Scientist: The target is a bacterial DUF4258 domain-containing protein, with this sequence: MSGGEAQGERRLRITEAHLHPHLRTRMHQRGLTLEEIERVMNEGWEAPDAKPGTWGRVLVFPYGREWEGQYFEEKEVRVYYKLTPEGIVLLTAIARYGKGFLRREE

The starting design is a 73-residue minibinder: GPPVTDNEVDWIITQGEPEAAISLARRMAEQGEKERARKFIEIRLKFDKEGFGYTDEEVERLRKEFYDVVDSQ

The predicted pose of the binder on its target:
């Protein structure tokens, strides 16, 4: 932890209250869990393609197993969200299975 | 053309410009997926109104444009 102690551990707890209903449906269809979404929000890097007024975060997970009968080395999860006075609203999440996904903007 | 994927739909619902959203709905309709296109339209317009500051007038103009495109296929 190289950041300031008071601000360096911003741990978001992602609950079902943060989920837009559309995202909840996609989570079931795409094998996404609240744990994965939470990790993306806390550990991910900024997604540059989010439109103004929204934000995005990205994390690449090791996978090393089969999805729908096909082997993939990695899983990339992108979460798009907005901020409201009542808190964070997670709008949608996109999972891709593959190899060689970019990690961090470099 | 290639099938419209759910990843495309989800990205465009939240991040796409109106022209891209209309084009996606057209592609779905052209591919015989008019019911999928109608669901996408209504989800997108709900985000526009409730999340992105569109006025009722703007939403209704877009709804008409979406359905004109989809129903003409």
């Amino acid at each position: 932890m190289s950041g300031g102690e008071a601000q360096g551990e911003r741990r978001l707890r992602i609950t079902e209250a943060h989920l837009h209903p559309h995202l909840r449906t996609r989570m079931h269809q795409r094998g996404l869990t609240l744990e994965e979404i939470e990790r993306v929000m806390n550990e991910g890097w900024e997604a540059p393609d989010a439109k103004p007024g929204t934000w995005g975060r990205v994390l690449v997970f090791p996978y090393g197993r089969e999805w729908e009968g096909q082997y993939f080395e990695e899983k990339e999860v992108r979460v798009y969200y907005k901020l409201t006075p009542e808190g964070i609203v997670l709008l949608t999440a996109i999972a891709r299975y593959g190899k060689g996904f970019l990690r961090r903007e470099e | 053309g290639p099938p419209v994927t759910d990843n495309e739909v989800d990205w465009i619902i939240t991040q796409g410009e109106p022209e891209a959203a209309i084009s996606l709905a057209r592609r779905m309709a052209e591919q015989g997926e008019k019911e999928r296109a109608r669901k996408f339209i209504e989800i997108r317009l709900k985000f526009d109104k409730e999340g992105f500051g569109y006025t009722d007038e703007e939403v209704e103009r877009l709804r008409k444009e979406f359905y004109d495109v989809v129903d003409s296929q």

Where do they meet?

Colleague: Binder helices 1 and 3 cover a site that includes the target's helical His22, Arg26 and Arg30, strand residues Tyr80, Lys82, Leu91, Thr92 and Ile94 through Arg96, and loop residues His20, Asp49 through Lys51, and Thr54. All structures and outcomes here are computed, not measured experimentally.

Scientist: Each variant mutates the incumbent, the best binder so far, and is compared with it. What about Thr14 to Gln with Gln15 to Glu, in helix 1?

Colleague: Thr14 touches target Thr92 and hydrogen-bonds through its backbone to Lys51. Gln15 touches target Ala50 and Tyr80 and hydrogen-bonds to Thr54 and the Lys51 backbone. Predicted affinity is much lower, with no reliable pose. Glutamate lacks glutamine's hydrogen-bond donor, which may contribute.

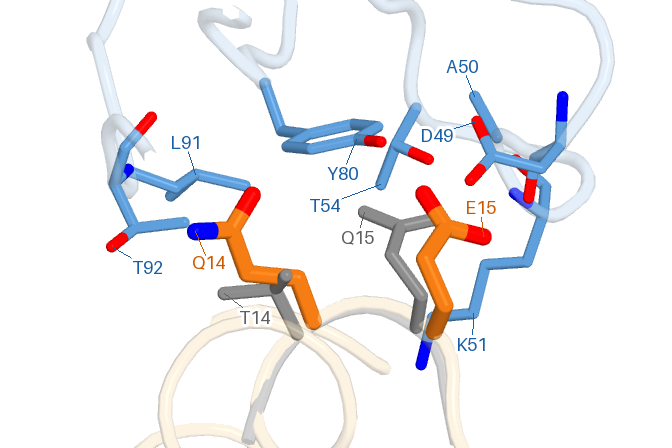
Thr14 to Gln and Gln15 to Glu on the earlier pose near target Lys51, Thr54 and Thr92, with old side chains gray, new ones orange and target residues blue. Throughout, dashed lines are the polar contacts of just the one model drawn; the description keeps to bonds found in a majority of the models.

Scientist: And Asp6 to Tyr with Val9 to Gln, on the same helix?

Colleague: Asp6 forms a salt bridge with target Arg26 and a backbone hydrogen bond to Arg30, while Val9 grazes target Arg26. Computed binding goes down, and the binder's placement is uncertain. Removing a negative charge beside two arginines is a plausible cause.

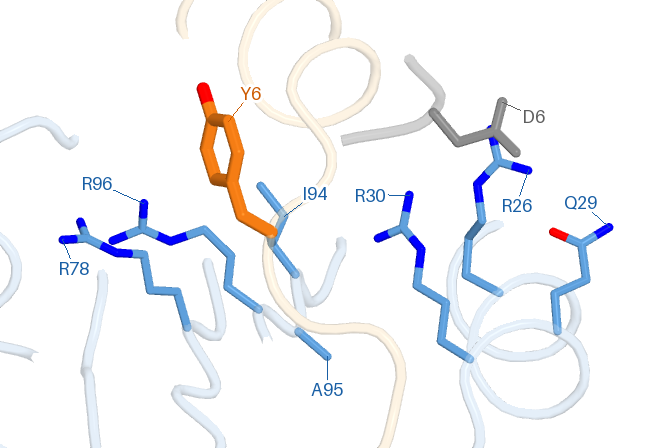
Asp6 to Tyr on the earlier pose, near target Arg26 and Arg30.

Scientist: What happens with Ile13 to Val and Thr14 to Glu?

Colleague: Ile13 only brushes target His22, and Thr14 meets target Thr92 and Lys51. The pair is expected to reduce affinity greatly. No dependable pose shows why, though a longer, charged side chain may fit poorly at position 14.

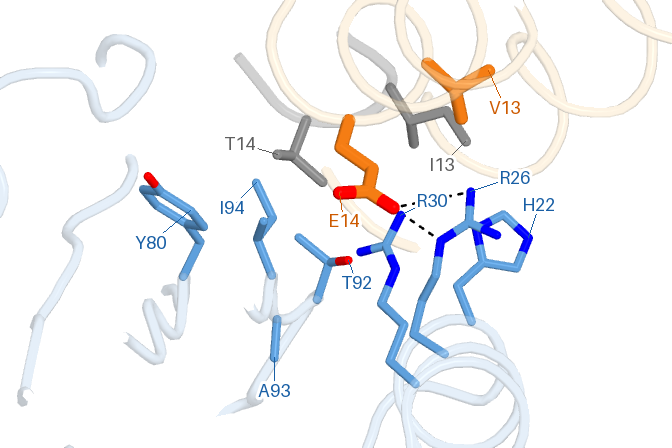
Ile13 to Val and Thr14 to Glu, with target His22, Tyr80 and Thr92.

Scientist: In helix 3, how about Ile43 to Thr with Gly51 to Ala?

Colleague: Ile43 grazes target His22, and the Gly51 backbone hydrogen-bonds to target Lys82. Predicted binding is stronger, so this becomes the incumbent. Both contacts persist. Binder Ile13 now rests against target His22, while the bond from Thr14 to target Lys51 and the contact of Gln15 with target Ala50 disappear. These shifts don't clearly explain the gain; alanine may stabilize the helix better than glycine.

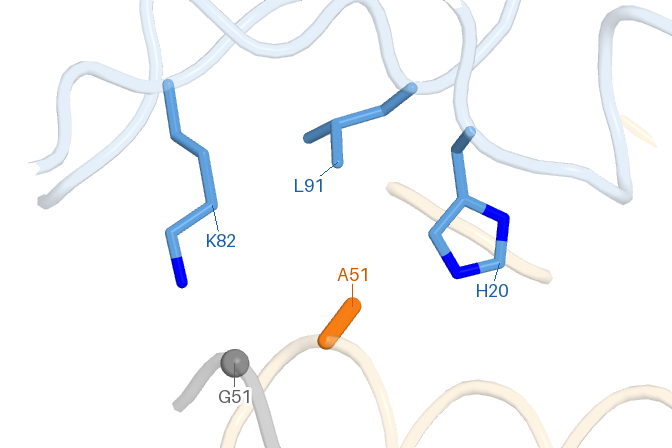
Gly51 to Ala, with target His20, Lys82 and Leu91.

Scientist: What about Asp10 to His with Phe47 to Leu?

Colleague: Asp10, in helix 1, forms salt bridges with target Arg26 and Arg30. Phe47, in helix 3, lies against target His20, His22 and Leu91. Computed binding goes down sharply, and the pose changes: His10 meets target Trp55, Tyr81 and Leu83, and Leu47 meets target Leu12 and Ile88. The acid, the aromatic ring or both probably hold the original placement.

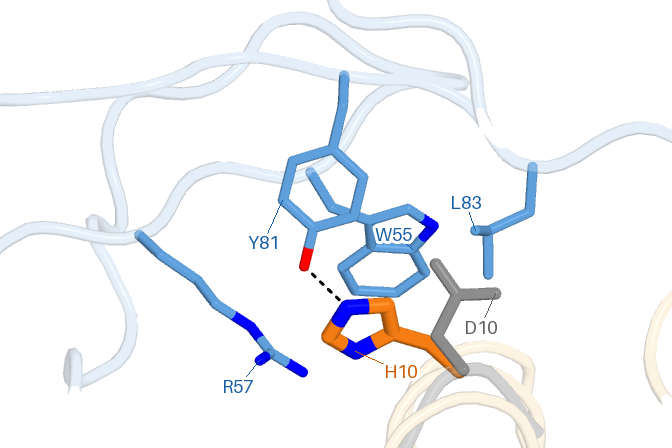
Asp10 to His, with the old binder laid onto the new pose near target Trp55, Tyr81 and Leu83.

Scientist: And Thr14 to His with Phe47 to Asn?

Colleague: Thr14 now touches target Leu91 and Thr92, and Phe47 shares that leucine along with the two histidines. Predicted affinity is far lower, without a trustworthy pose. Histidine may crowd the strand, and small, polar asparagine is unlikely to replace the ring's packing.

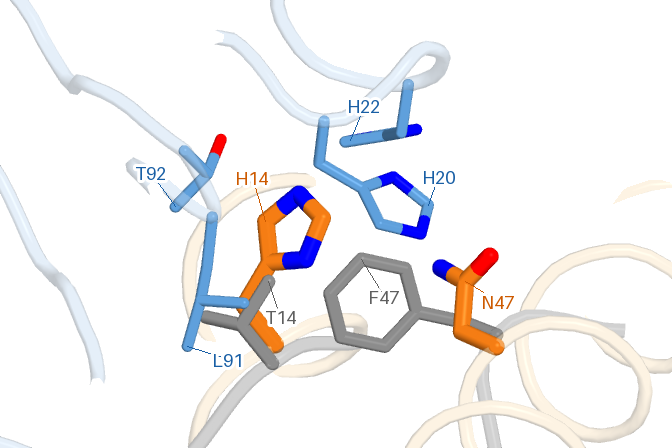
Thr14 to His and Phe47 to Asn on the earlier pose, near target His20, His22, Leu91 and Thr92.

Scientist: In helix 1, what do Asn7 to Gly and Trp11 to Val do?

Colleague: Both original residues touch target Ile94. Asn7 also hydrogen-bonds to the target's Ala95 backbone, while Trp11 bonds to target Asp49 and leans on Tyr80. Predicted binding is much weaker, and no clear pose emerges. The smaller replacements presumably give up both packing and side-chain hydrogen bonds.

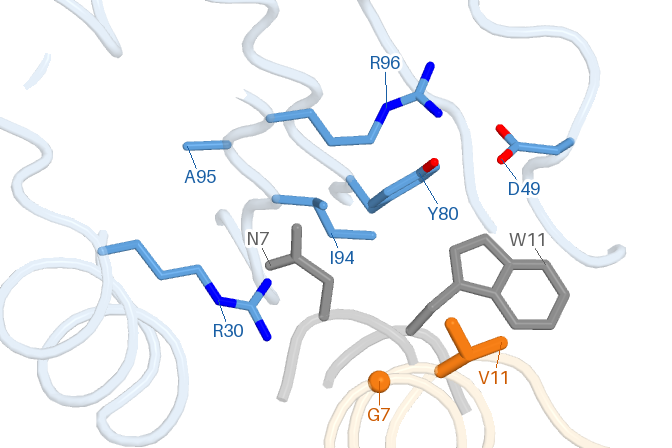
Asn7 to Gly and Trp11 to Val, with target Asp49, Tyr80, Ile94 and Ala95.

Scientist: How about Asp6 to Glu with Asp10 to Thr?

Colleague: In this incumbent Asp6 only skims target Arg30, whereas Asp10 pairs with both target Arg26 and Arg30. Computed binding goes down steeply, leaving the pose unresolved. Glu6 keeps its charge, so neutralizing position 10 seems the likelier cause.

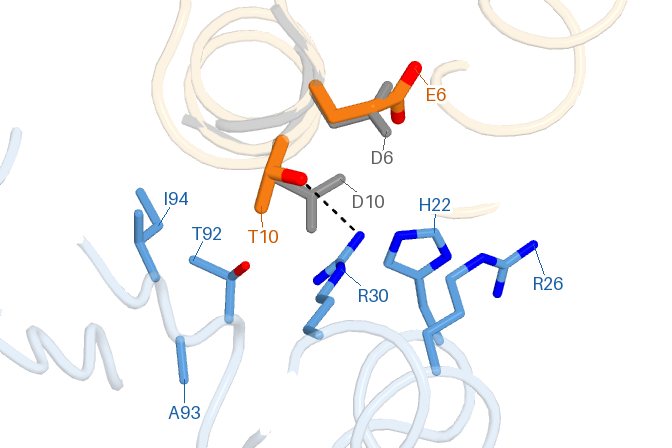
Asp6 to Glu and Asp10 to Thr, with target Arg26 and Arg30.

Scientist: And Trp11 to Tyr with Thr43 to Glu?

Colleague: Trp11 sits against target Asp49, Tyr80 and Ile94, and Thr43 hardly reaches target His22. Predicted affinity is much higher, and both mutations enter the incumbent. Tyr11 keeps that packing and hydrogen-bonds to the backbone of target Asp49. Glu43 adds a salt bridge to target Arg26. Another acid plausibly suits this positive patch, though either mutation could contribute.

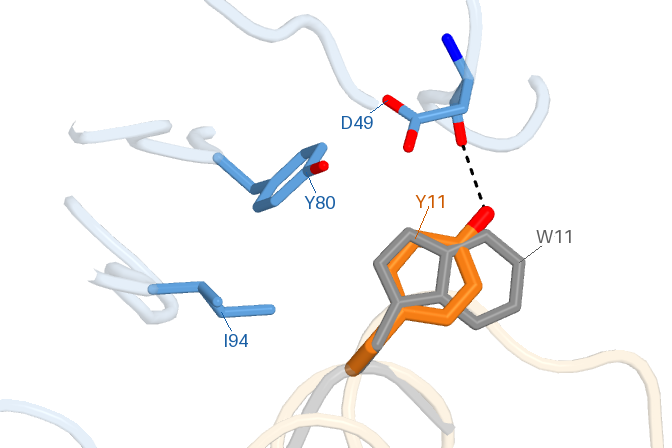
Trp11 to Tyr, with target Asp49, Tyr80 and Ile94.

Scientist: What follows from Glu43 to Arg with Ala51 to Lys?

Colleague: Glu43 has that salt bridge, and the Ala51 backbone bonds to target Lys82. This variant is expected to reduce affinity greatly, and it has no reliable pose. Both mutations would put positive charge near positive target residues, so repulsion is likely.

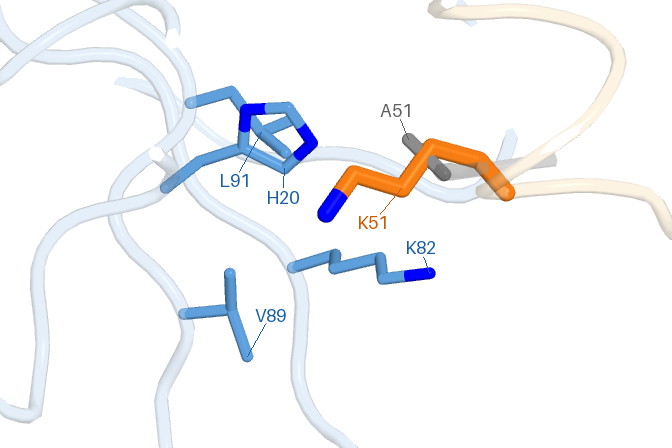
Ala51 to Lys on the earlier pose, near target His20, Lys82 and Leu91.

Scientist: And Asp10 to Lys with Tyr11 to Lys?

Colleague: Asp10 bridges target Arg26 and Arg30, while Tyr11 covers target Asp49, Tyr80 and Ile94. Predicted binding is far weaker, with the placement uncertain. Charge reversal probably turns attraction into repulsion, and flexible lysine is a poor substitute for a flat ring.

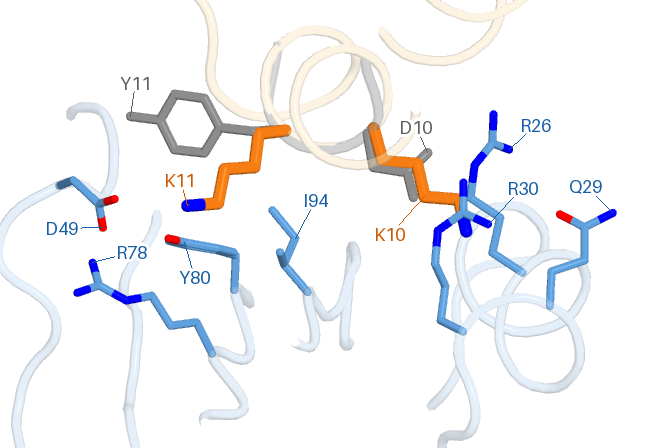
Asp10 to Lys and Tyr11 to Lys on the earlier pose, near target Arg26, Arg30, Asp49 and Tyr80.

Scientist: What about Tyr11 to Trp with Met28 to Leu?

Colleague: Tyr11 bonds to the target's Asp49 backbone; Met28, in helix 2, has no lasting target contact. Predicted affinity is lower. Trp11 keeps the same packing partners and hydrogen-bonds to target Asp49 and Tyr80, while Leu28 stays off the interface. Tyrosine's backbone bond may be preferable, but Leu28 could also affect the binder's fold.

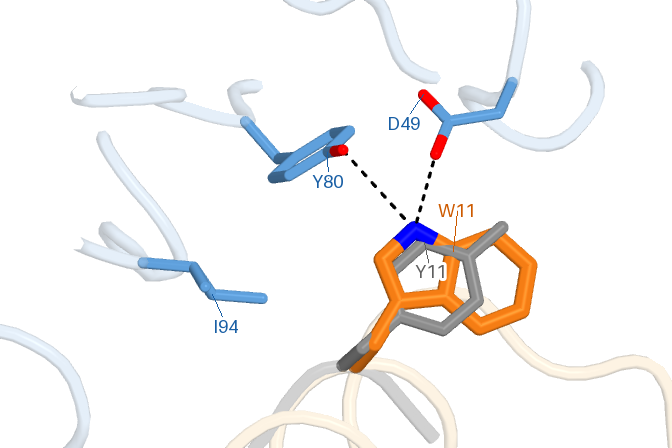
Tyr11 to Trp, with target Asp49, Tyr80 and Ile94.

Scientist: How do Asn7 to Arg and Phe52 to Trp fare?

Colleague: Asn7 touches target Ile94 and bonds to the Ala95 backbone. Phe52, in helix 3, rests on target Lys51 and Thr54. Computed binding goes down a long way. Trp52 adds contacts with target Lys82 and Leu91, and binder Asp10 with target Ile94, but Arg7 loses the backbone bond and approaches target Arg96. That loss and the like charges may outweigh the extra packing.

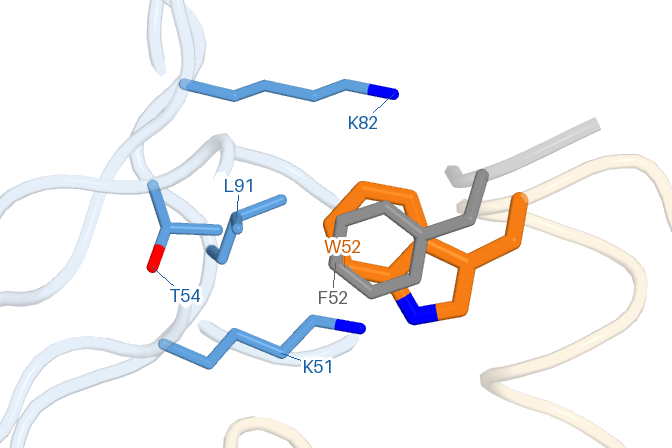
Phe52 to Trp, with target Lys51, Thr54, Lys82 and Leu91.

Scientist: And Asn7 to Trp with Glu43 to Ser?

Colleague: Asn7 holds the target's Ala95 backbone, and Glu43 pairs with target Arg26. Predicted affinity is much lower. Trp7 lies against target Ile94 and Arg96 without the hydrogen bond, and Ser43 makes no steady contact. Binder Tyr11 also leaves target Tyr80, and binder Arg44 nears the like charge of target Lys51. Both lost polar interactions probably matter.

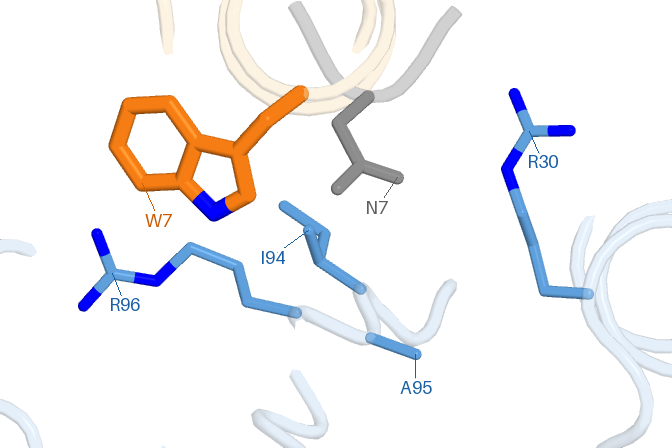
Asn7 to Trp, with target Ile94, Ala95 and Arg96.

Scientist: What about Glu17 to Trp with Glu43 to Gln?

Colleague: Glu17, in a loop, grazes target Pro52, while Glu43 bridges to target Arg26. Predicted binding is much weaker. Trp17 settles against the proline, and Gln43 keeps only a hydrogen bond to the arginine. Binder Arg44 again nears target Lys51, and the Tyr11 bond moves from the backbone of target Asp49 to its side chain. Charge at position 43 seems valuable, although this pair doesn't isolate it.

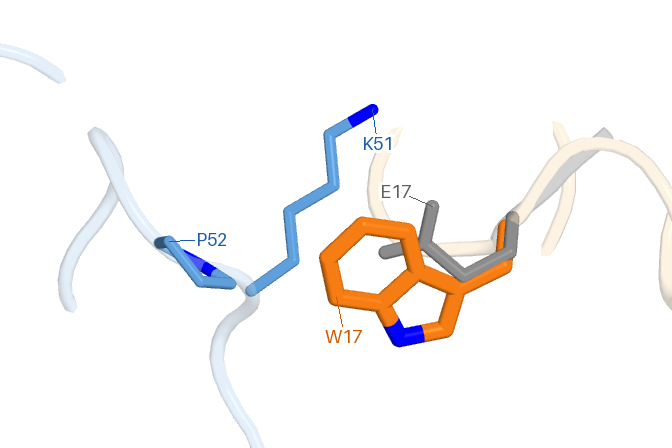
Glu17 to Trp, with target Lys51 and Pro52.

Scientist: And Asn7 to Glu with Ala51 to Ile?

Colleague: Asn7 bonds to the target's Ala95 backbone, and the Ala51 backbone to target Lys82. The pair is expected to reduce affinity. Glu7 touches target Ile94 and Ile51 touches target His20 and Lys82, but both hydrogen bonds vanish, which may explain the decline. Binder Tyr11 and Ile13 also lose some packing.

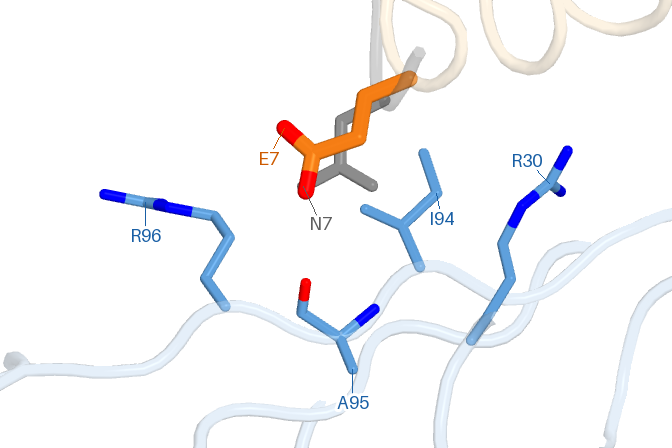
Asn7 to Glu, with target Arg30, Ile94 and Ala95.

Scientist: How about Asn7 to Asp with Thr14 to Ser?

Colleague: Asn7 meets target Ile94 and Ala95, and Thr14 meets target Leu91 and Thr92. Computed binding goes down sharply. Asp7 retains only the isoleucine contact, and Ser14 just brushes target Lys51, Leu91 and Thr92. Aspartate resembles asparagine in shape but lacks its amide donor, which the backbone bond may require.

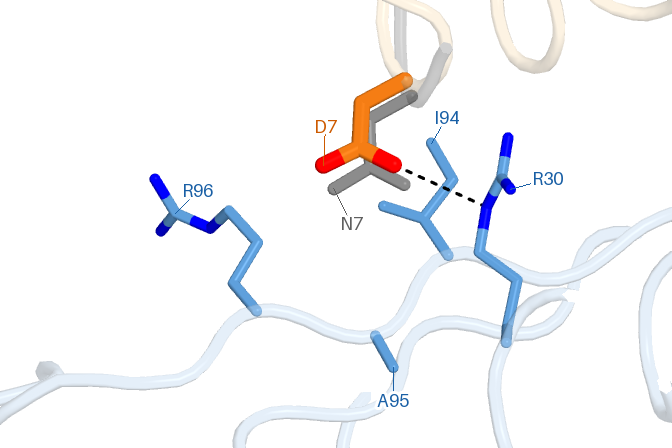
Asn7 to Asp, with target Arg30, Ile94 and Ala95.

Scientist: And Asp6 to Glu with Thr14 to Ser?

Colleague: Asp6 now forms a salt bridge with target Arg30, and Thr14 rests on target Leu91 and Thr92. Predicted affinity is higher, making this the incumbent. Glu6 keeps the bridge, while Ser14 touches target Leu91 and hydrogen-bonds to Thr92. New hydrogen bonds also join the binder's Asp10 backbone to target Thr92 and binder Glu50 to target His20, and this network may explain the gain. Both mutations appear in earlier losing pairs, which points to their partners there, Asp10 to Thr and Asn7 to Asp, as the likely liabilities.

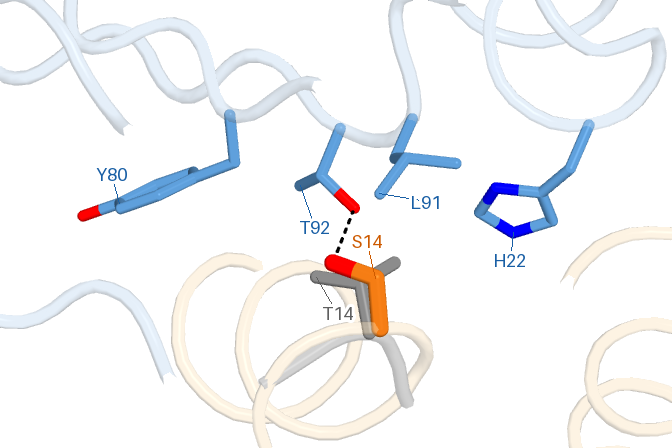
Thr14 to Ser, with target Leu91 and Thr92.

Scientist: Which design is best overall?

Colleague: That incumbent, whose predicted binding is far stronger than the start's, with a confidently modelled interface. It differs by Asp6 to Glu, Trp11 to Tyr, Thr14 to Ser, Ile43 to Glu and Gly51 to Ala: GPPVTENEVDYIISQGEPEAAISLARRMAEQGEKERARKFIEERLKFDKEAFGYTDEEVERLRKEFYDVVDSQ

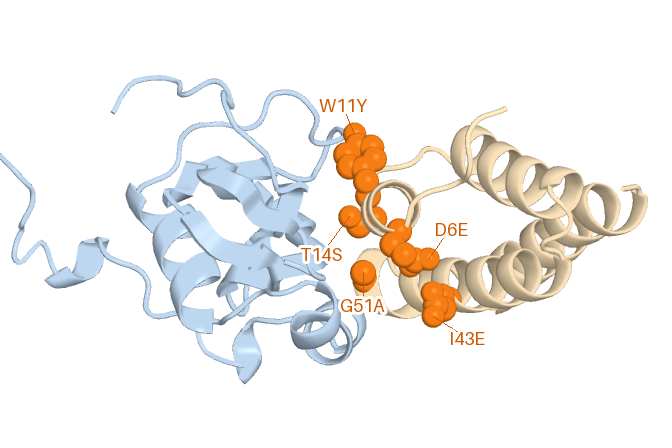
The whole final complex, with the target pale blue, the binder pale orange and side chains that differ from the start as orange spheres.

Scientist: So what does this target want from a binder?

Colleague: The predictions favor acids at binder positions 6, 10 and 43, facing target Arg26 and Arg30. They favor well-placed hydrogen bonds along helix 1: Asn7 to the target's Ala95 backbone, a small hydroxyl side chain at 14 to target Thr92, and Gln15 to target Lys51 and Thr54. Aromatic rings supply packing, with Tyr11 on target Asp49, Tyr80 and Ile94, Phe47 on target His20, His22 and Leu91, and Phe52 on target Lys51, Thr54 and Leu91. A small residue at 51 keeps the backbone bond to target Lys82.

They disfavor added positive charge near the target's arginines and lysines, loss of the acids, large side chains at 14, and trading the Asn7 hydrogen bond for bulk or charge. Because the mutations come in pairs, each single-position preference remains an inference.